Designing a minibinder for a Caldicellulosiruptor regulatory domain protein

The site on this Caldicellulosiruptor regulatory domain protein mixes greasy side chains with charged ones and stretches across both helices and loops. A binder has to cover the nonpolar surface without leaving polar groups cut off from water or a partner. The starting design is a 79-residue minibinder that lays two helices against the site.

Target sequence: MKKIELLKQDMDKVIKEIFMIAIDILGGPKKLVEYKRLTWLASLMEAIFVIYLHNEENKSADEIAEFLGISSQTAKTILQSKPEYAQMKLENSESSEKTHIAGGIAKIAYKKWKEENEKGSMAV

Starting binder sequence: KKKKKKKKKKKERRKKLIAYQIDMFKEFKQYLENELKYVEELIKKNGGSKELKEYRKVLKKLIKGLKELIKELEEILNQ

Predicted starting complex, target first:
């Protein structure tokens, strides 16, 4: 229980940091209100989990799917997403491609988070 | 028997993910509420520009949208 709780706390902090970076990438509050529904933010957070577990804990798509309680196909789609494609589609976000877009944005946010941690200081 | 146990276990893990999402969206909503409070103080103190008043509207609308999202997720969690 406490061991699982400590792992959750460490991951919890990182996922929150990546999520806030993803919101900034999306253009912040002004851009977010242009969406008719915010339900795709749940897909974005799911994608952030998938990208984190794959890159930081070396989990396969099947292991991620079991850990999160999602389908293996959803995890695979997220892992196969293309960041450059997601960036181009942000202005015309449709519900039909939201998992692939969420995966791409999550990858961009994860990369920015990783770079900030490796530099140590971004206040300058 | 084996299928039932695996399905129940997967459902439990999905519920934990949804519970985590709710918590994070509540924190994001709180972040936006703090931003709204700051914007409202600026408008009161200095008179708001058209852009600042529009941003206030944006924050209020986004906060409402997150409240709806959180409610939706809470309903799924309790199914």
């Amino acid at each position: 229980m406490k061991k699982i709780e400590l792992l959750k706390q460490d991951m919890d902090k990182v996922i929150k940091e990546i999520f806030m970076i993803a919101i900034d990438i999306l253009g912040g509050p002004k851009k977010l209100v242009e969406y008719k529904r915010l339900t795709w933010l749940a897909s974005l957070m799911e994608a952030i989990f998938v990208i984190y577990l794959h890159n930081e804990e070396n989990k396969s798509a099947d292991e991620i799917a079991e850990f999160l309680g999602i389908s293996s196909q959803t995890a695979k789609t997220i892992l196969q997403s293309k960041p450059e494609y997601a960036q181009m589609k942000l202005e015309n976000s449709e519900s039909s491609e939201k998992t692939h877009i969420a995966g791409g944005i999550a990858k961009i946010a994860y990369k920015k988070w990783k770079e900030e941690n490796e530099k140590g200081s971004m206040a300058v | 028997k084996k299928k039932k146990k695996k399905k129940k276990k997967k459902k439990e893990r999905r519920k934990k993910l949804i519970a985590y999402q709710i918590d994070m969206f509540k924190e994001f909503k709180q972040y936006l509420e703090n931003e709204l409070k700051y914007v409202e103080e600026l408008i009161k103190k200095n008179g708001g520009s058209k852009e600042l008043k529009e941003y206030r509207k944006v924050l209020k609308k986004l906060i409402k949208g997150l409240k709806e999202l959180i409610k939706e997720l809470e309903e799924i969690l309790n199914q």

Every structure and outcome here is a computed prediction, untested by experiment. Each candidate is made from the parent sequence, meaning the best design so far, and compared with it. Target residues are always marked as such, and all others belong to the binder.

Problem: What does G65N do in the binder's second helix?

Solution: Computed binding goes up, and G65N enters the parent sequence. Glycine only grazes target L38, whereas asparagine rests against it. Nearby, L69 gains contact with target L41, while L62 loses target V33. A side chain here probably covers the target's loop better, and replacing flexible glycine may also steady the helix.

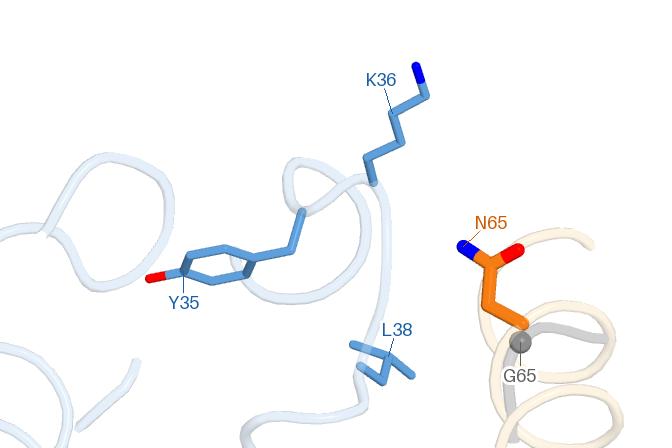
G65N, with the old residue in gray, the new one in orange, and target Y35, K36 and L38 in blue. Each close-up shows one of several predicted models, with close polar atoms joined by dashes; some don't hold up in repeat predictions, and the text doesn't count them.

Problem: How does the binder fare with M24A in the first helix and L59K in the second?

Solution: Predicted affinity is about the same, so neither mutation is kept. Alanine retains methionine's contacts with target K16 and M45 but misses target F19, and lysine hardly reaches target P29, where leucine sits snugly. Target K16 gains a contact with Y20 and a salt bridge with D23, which may offset the losses.

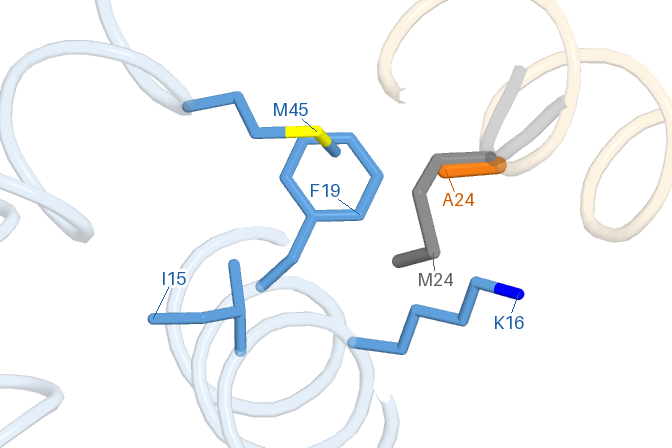
M24A beside target I15, K16, F19 and M45.

Problem: What follows from pairing L17F with M24V, both in the first helix?

Solution: The pair is computed to be favorable, and both join G65N in the parent sequence. Phenylalanine keeps leucine's contacts with target F49 and L68 and extends to target E46. Valine meets target K16, F19 and M45, just as methionine does. D23 gains a salt bridge to target K16, though it also nears the like charge of target D12. The broader ring or the less flexible valine could be responsible, but neither is tested alone.

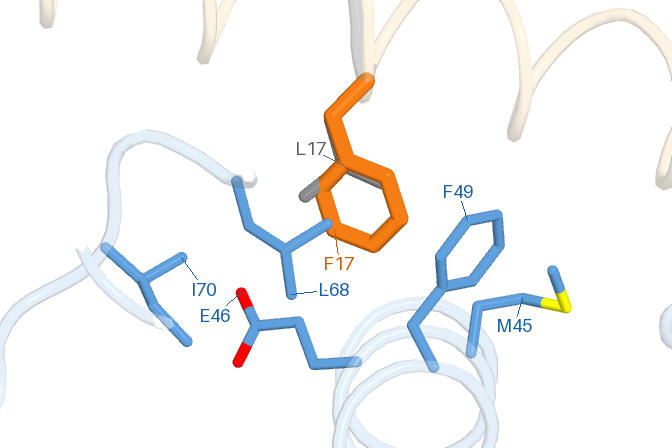
L17F among target M45, E46, F49, L68 and I70.

Problem: What happens when F17L restores the leucine and Y31L is added farther along the helix?

Solution: Computed binding holds level, and the parent sequence stands. L17 gives up target E46 but still lies against target F49 and L68, while L31 largely loses the tyrosine's contact with target M20. Neither ring appears essential, which cautions against crediting the previous gain to F17 alone.

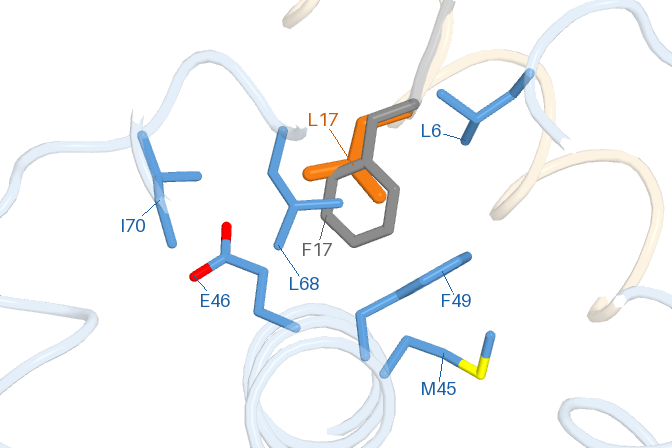
F17L with target L6, M45, E46, F49, L68 and I70.

Problem: How do the conservative mutations V24I and K61R act together?

Solution: Predicted affinity is lower, and the candidate is dropped. Isoleucine still meets target K16, F19 and M45, and arginine still meets target V33. Elsewhere, Y20 loses target M45 and Q21 no longer nestles against target A42. The larger branched residue at position 24 may nudge its neighbors out of place, although K61R could also contribute.

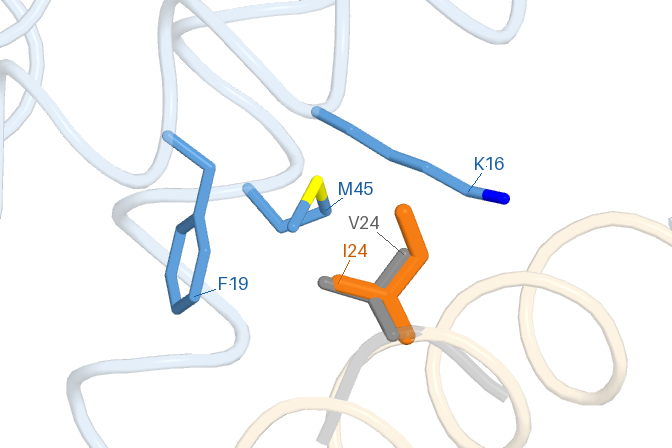
V24I next to target K16, F19 and M45.

Problem: What is the effect of adding a ring hydroxyl in the first helix with F28Y?

Solution: The mutation is computed to be neutral, so F28 stays. Either ring lies on the hydrophobic patch of target F19, M20, I23 and L32, and the hydroxyl finds no hydrogen bond to the target. D23 loses both its attraction to target K16 and its repulsion from target D12, and Y55 loses target K30.

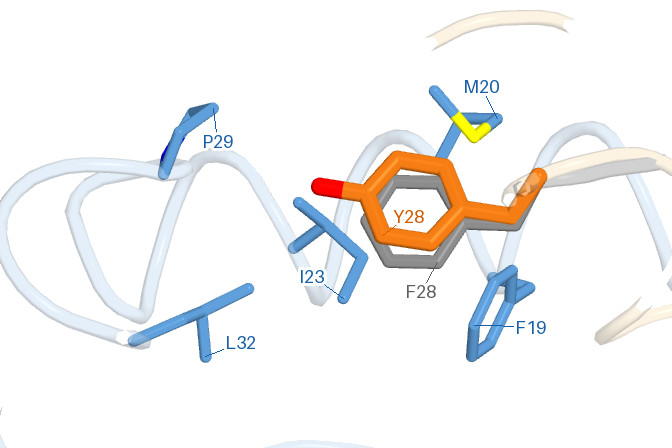
F28Y amid target F19, M20, I23, P29 and L32.

Problem: Does it matter if K10R exchanges one positive side chain for another early in the first helix?

Solution: Predicted affinity scarcely moves, and lysine is retained. K10 lies along target loop residues G69 and I70 and hydrogen bonds to the latter's backbone, while arginine keeps only target G69. That bond seems to be worth little, perhaps because water can replace it.

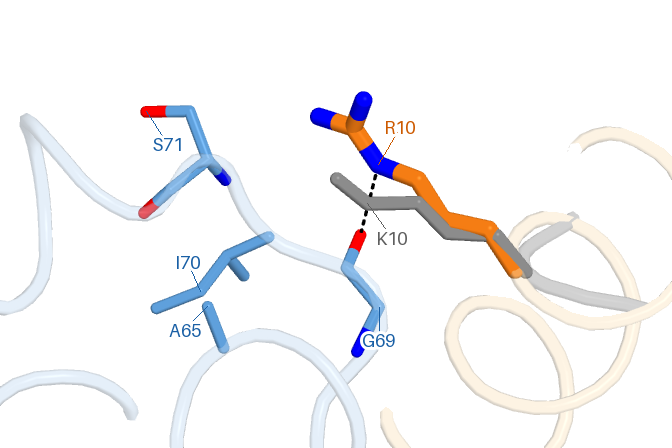
K10R near target A65, G69, I70 and S71.

Problem: What comes of enlarging a second-helix side chain with V58I?

Solution: Computed binding is essentially unchanged, leaving V58 in place. Both residues touch target P29, K30 and V33, so the extra carbon reaches no new partner, and Y55 loses its contact with target K30. Valine appears large enough for this spot.

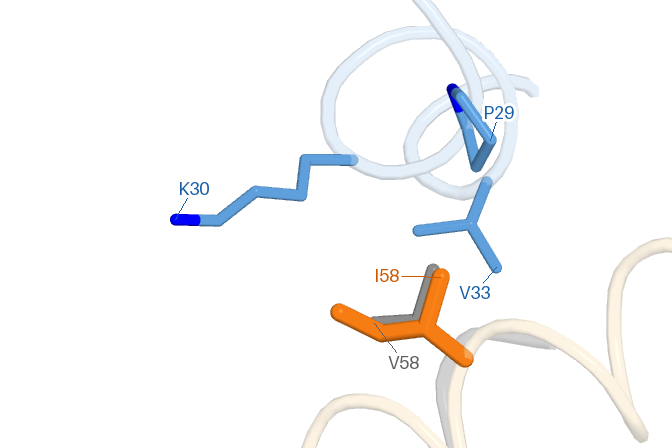
V58I facing target P29, K30 and V33.

Problem: How does a tyrosine in each helix, through F17Y and L69Y, affect the design?

Solution: This combination is computed to be unfavorable and is not carried forward. Y17 keeps the phenylalanine's contacts and adds a hydrogen bond to the backbone of target E46. Y69 holds target L38 and T39 but loses target L41, while Q21 loses target M45 and F25 loses target A42. The added bulk may disturb the nonpolar fit by more than the new bond repays, though the two mutations cannot be separated.

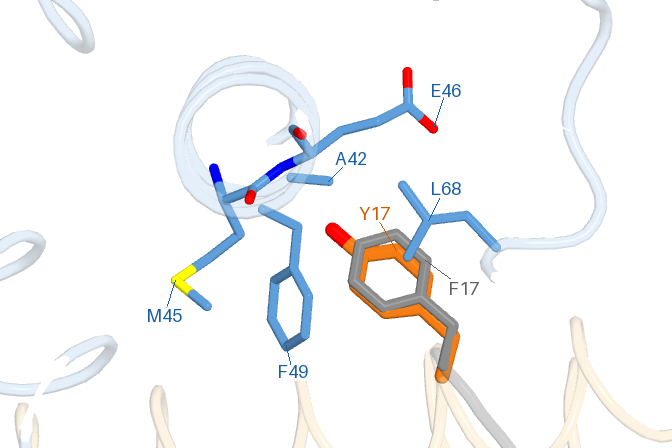
F17Y with target A42, M45, E46, F49 and L68.

Problem: What does the charge reversal D23K do in the first helix?

Solution: Predicted affinity stays about level, and D23 remains. Aspartate pairs with target K16 but sits near the negative target D12, whereas lysine pairs with target D12 instead. R13 gains a salt bridge and other contacts with target E66, while Y20 loses target M45 and E27 fits less closely against target K16. These exchanges plausibly cancel.

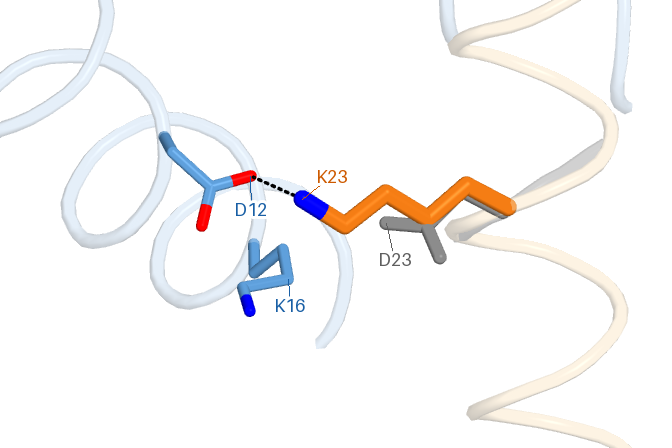
D23K alongside target D12 and K16.

Problem: What results from combining Y20M and E27Q in the first helix?

Solution: Computed binding goes down, so the parent sequence is unchanged. Y20 hydrogen bonds to the side chain and backbone of target D12 and lies against that residue and target I15, M45 and F49. Methionine keeps only target F49. Glutamine trades the salt bridge to target K16 for a hydrogen bond, and D23 loses its bridge there too. F17 gains target I70, but Q21 fits less closely against target A42. Losing either the tyrosine's network or the charge pairing could explain the decline.

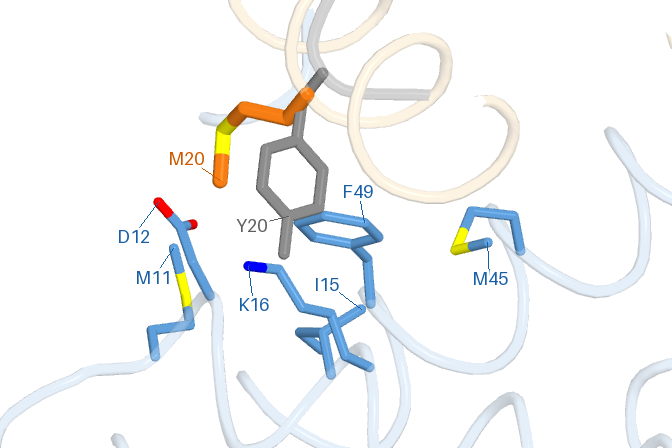
Y20M among target M11, D12, I15, K16, M45 and F49.

Problem: How does the binder respond to a new charge in each helix, from Y20D and L62K?

Solution: Predicted affinity is far lower, and the pair is discarded. The binder cannot be placed reliably on the target, so its new contacts are unknown. In the parent sequence, Y20 bonds to target D12 and L62 sits against target P29, L32 and L38. Aspartate would probably repel target D12, and lysine would bring a charge onto a greasy surface. Either or both may be at fault.

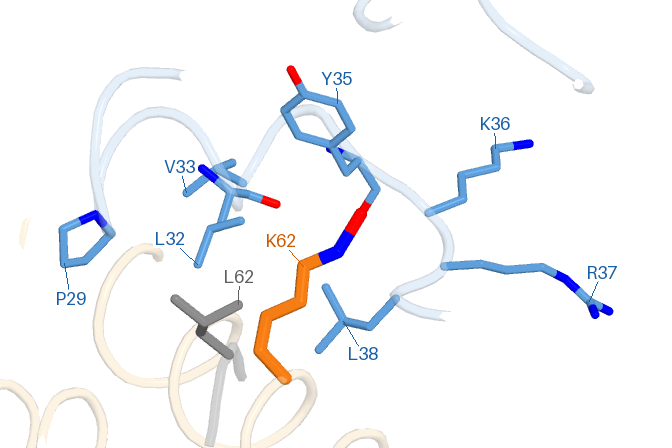
L62K with target P29, L32, V33, Y35, K36, R37 and L38.

Problem: What if F17Y is paired with E27S?

Solution: Computed binding goes down sharply, and neither mutation is adopted. Y17 again keeps the ring's contacts and bonds to the backbone of target E46. Serine offers target K16 only a hydrogen bond, in place of glutamate's salt bridge and close fit, and Y55 loses target K30. The lost charge may matter, as may the cost of taking a hydroxyl out of water, but the contacts do not fully explain so large a fall.

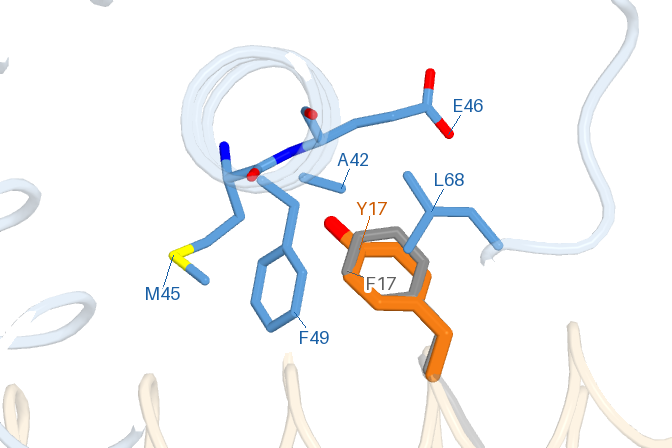
F17Y beside target A42, M45, E46, F49 and L68.

Problem: What changes with R14H, where the first helix meets a target loop?

Solution: The candidate is computed to be neutral, and R14 stays. Histidine preserves arginine's contact with target G69 and adds a hydrogen bond to its backbone. As at position 10, a bond to this loop seems to make little difference.

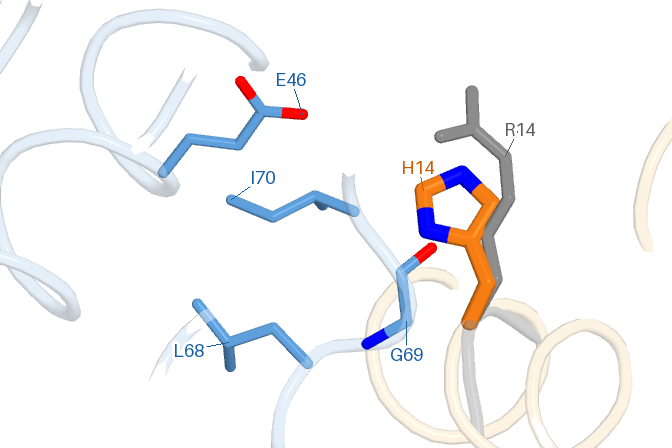
R14H near target E46, L68, G69 and I70.

Problem: How do Q21I and E27D work out together?

Solution: Predicted affinity is similar, so the parent sequence carries on. Isoleucine loses glutamine's hydrogen bond to the backbone of target A42 but still covers target A42 and M45. Aspartate fits less closely against target K16 yet preserves the salt bridge. R13 gains a backbone bond to target F67, and Y20 loses target M45. Set beside E27Q and E27S, this suggests that charge matters more than length at position 27, although each comes with a second mutation.

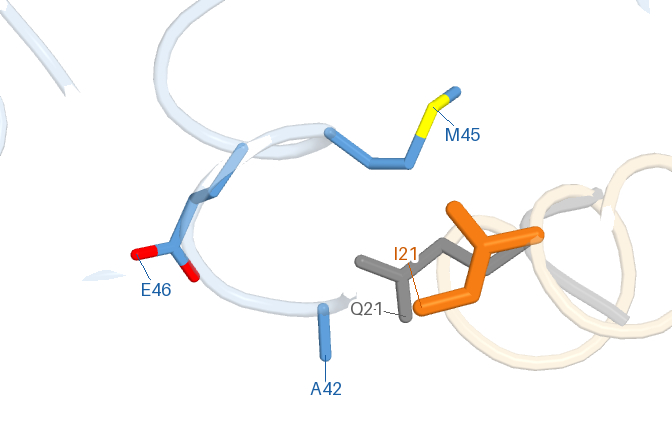
Q21I next to target A42, M45 and E46.

Problem: What does trimming a side chain near the binder's N-terminus with K6A do?

Solution: Computed binding is much the same, and the mutation is not kept. Lysine only brushes target E66, and alanine has no lasting contact with the target, so there is apparently little to lose.

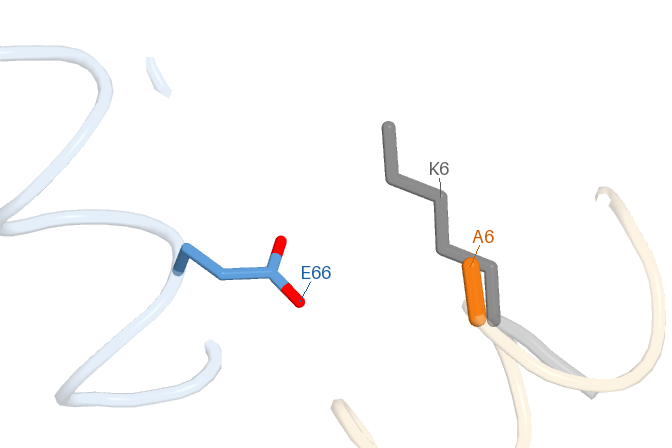
K6A and target E66.

Problem: How does the polar mutation K6N fare at the same position?

Solution: It too is computed to be neutral, and K6 remains. Asparagine gives up the faint contact with target E66 and finds no steady replacement. Farther away, Y20 gains target I4 and D23 parts from target D12 and K16, with no evident net effect.

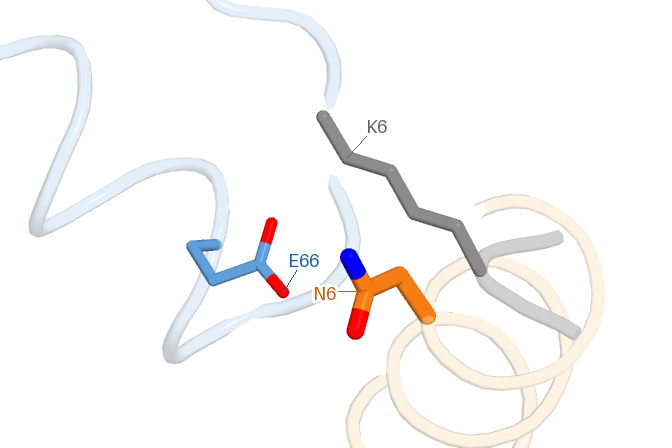
K6N shown with target E66.

Problem: What happens when R14K and Q21K put two more lysines in the first helix?

Solution: There is no clear shift in predicted affinity, and neither is retained. K14 touches target G69 as arginine does. K21 still lies across target A42 and M45, exchanging glutamine's backbone hydrogen bond for a salt bridge to target E46, while F17 gains target I70. Glutamine, isoleucine and lysine all cover the same surface, which may be the main job of position 21.

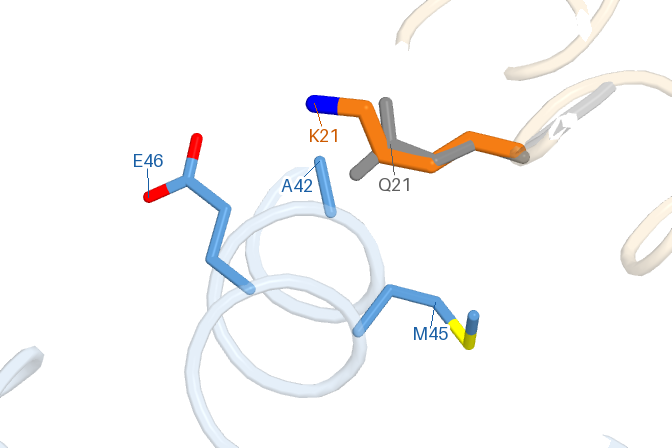
Q21K facing target A42, M45 and E46.

The best design overall carries G65N, L17F and M24V. Its predicted affinity is far higher than that of the starting design, and its interface is modelled with confidence.

Final binder sequence: KKKKKKKKKKKERRKKFIAYQIDVFKEFKQYLENELKYVEELIKKNGGSKELKEYRKVLKKLIKNLKELIKELEEILNQ

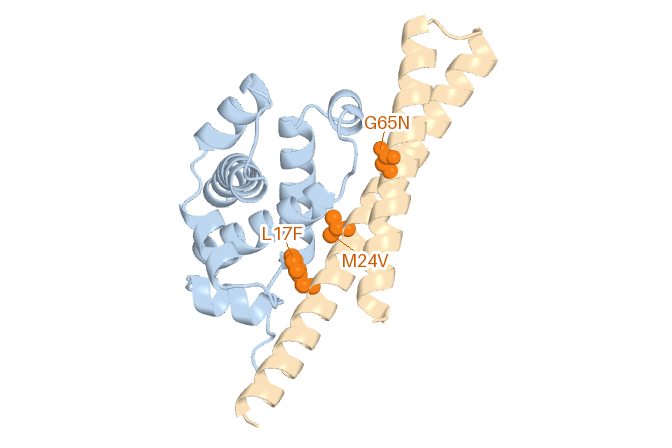
The whole final complex, with the target in pale blue, the binder in pale orange, and side chains that differ from the start as orange spheres.

The predictions favor a largely hydrophobic face on the first helix. F17 lies against target F49 and L68, compact V24 and aromatic F25 against target F19 and M45, and a phenylalanine or tyrosine at position 28 against target F19, M20, I23 and L32. They also favor tyrosine at position 20, which both covers nonpolar surface and bonds to target D12, and an acidic residue at position 27 for target K16. On the second helix, they favor asparagine over glycine at position 65, with leucines at positions 62, 66 and 69 around target L38.

Positions 6, 10, 14, 21, 23 and 58 accept the substitutions tried with little computed effect. The predictions argue against charges at positions 20 and 62, loss of the ring at 20 or the acid at 27, tyrosine at 17 or 69, and V24I with K61R, although all of these warnings come from paired mutations. Overall, they favor preserving the close nonpolar fit and the charge pairing with target K16 over adding hydrogen bonds to the target's backbone.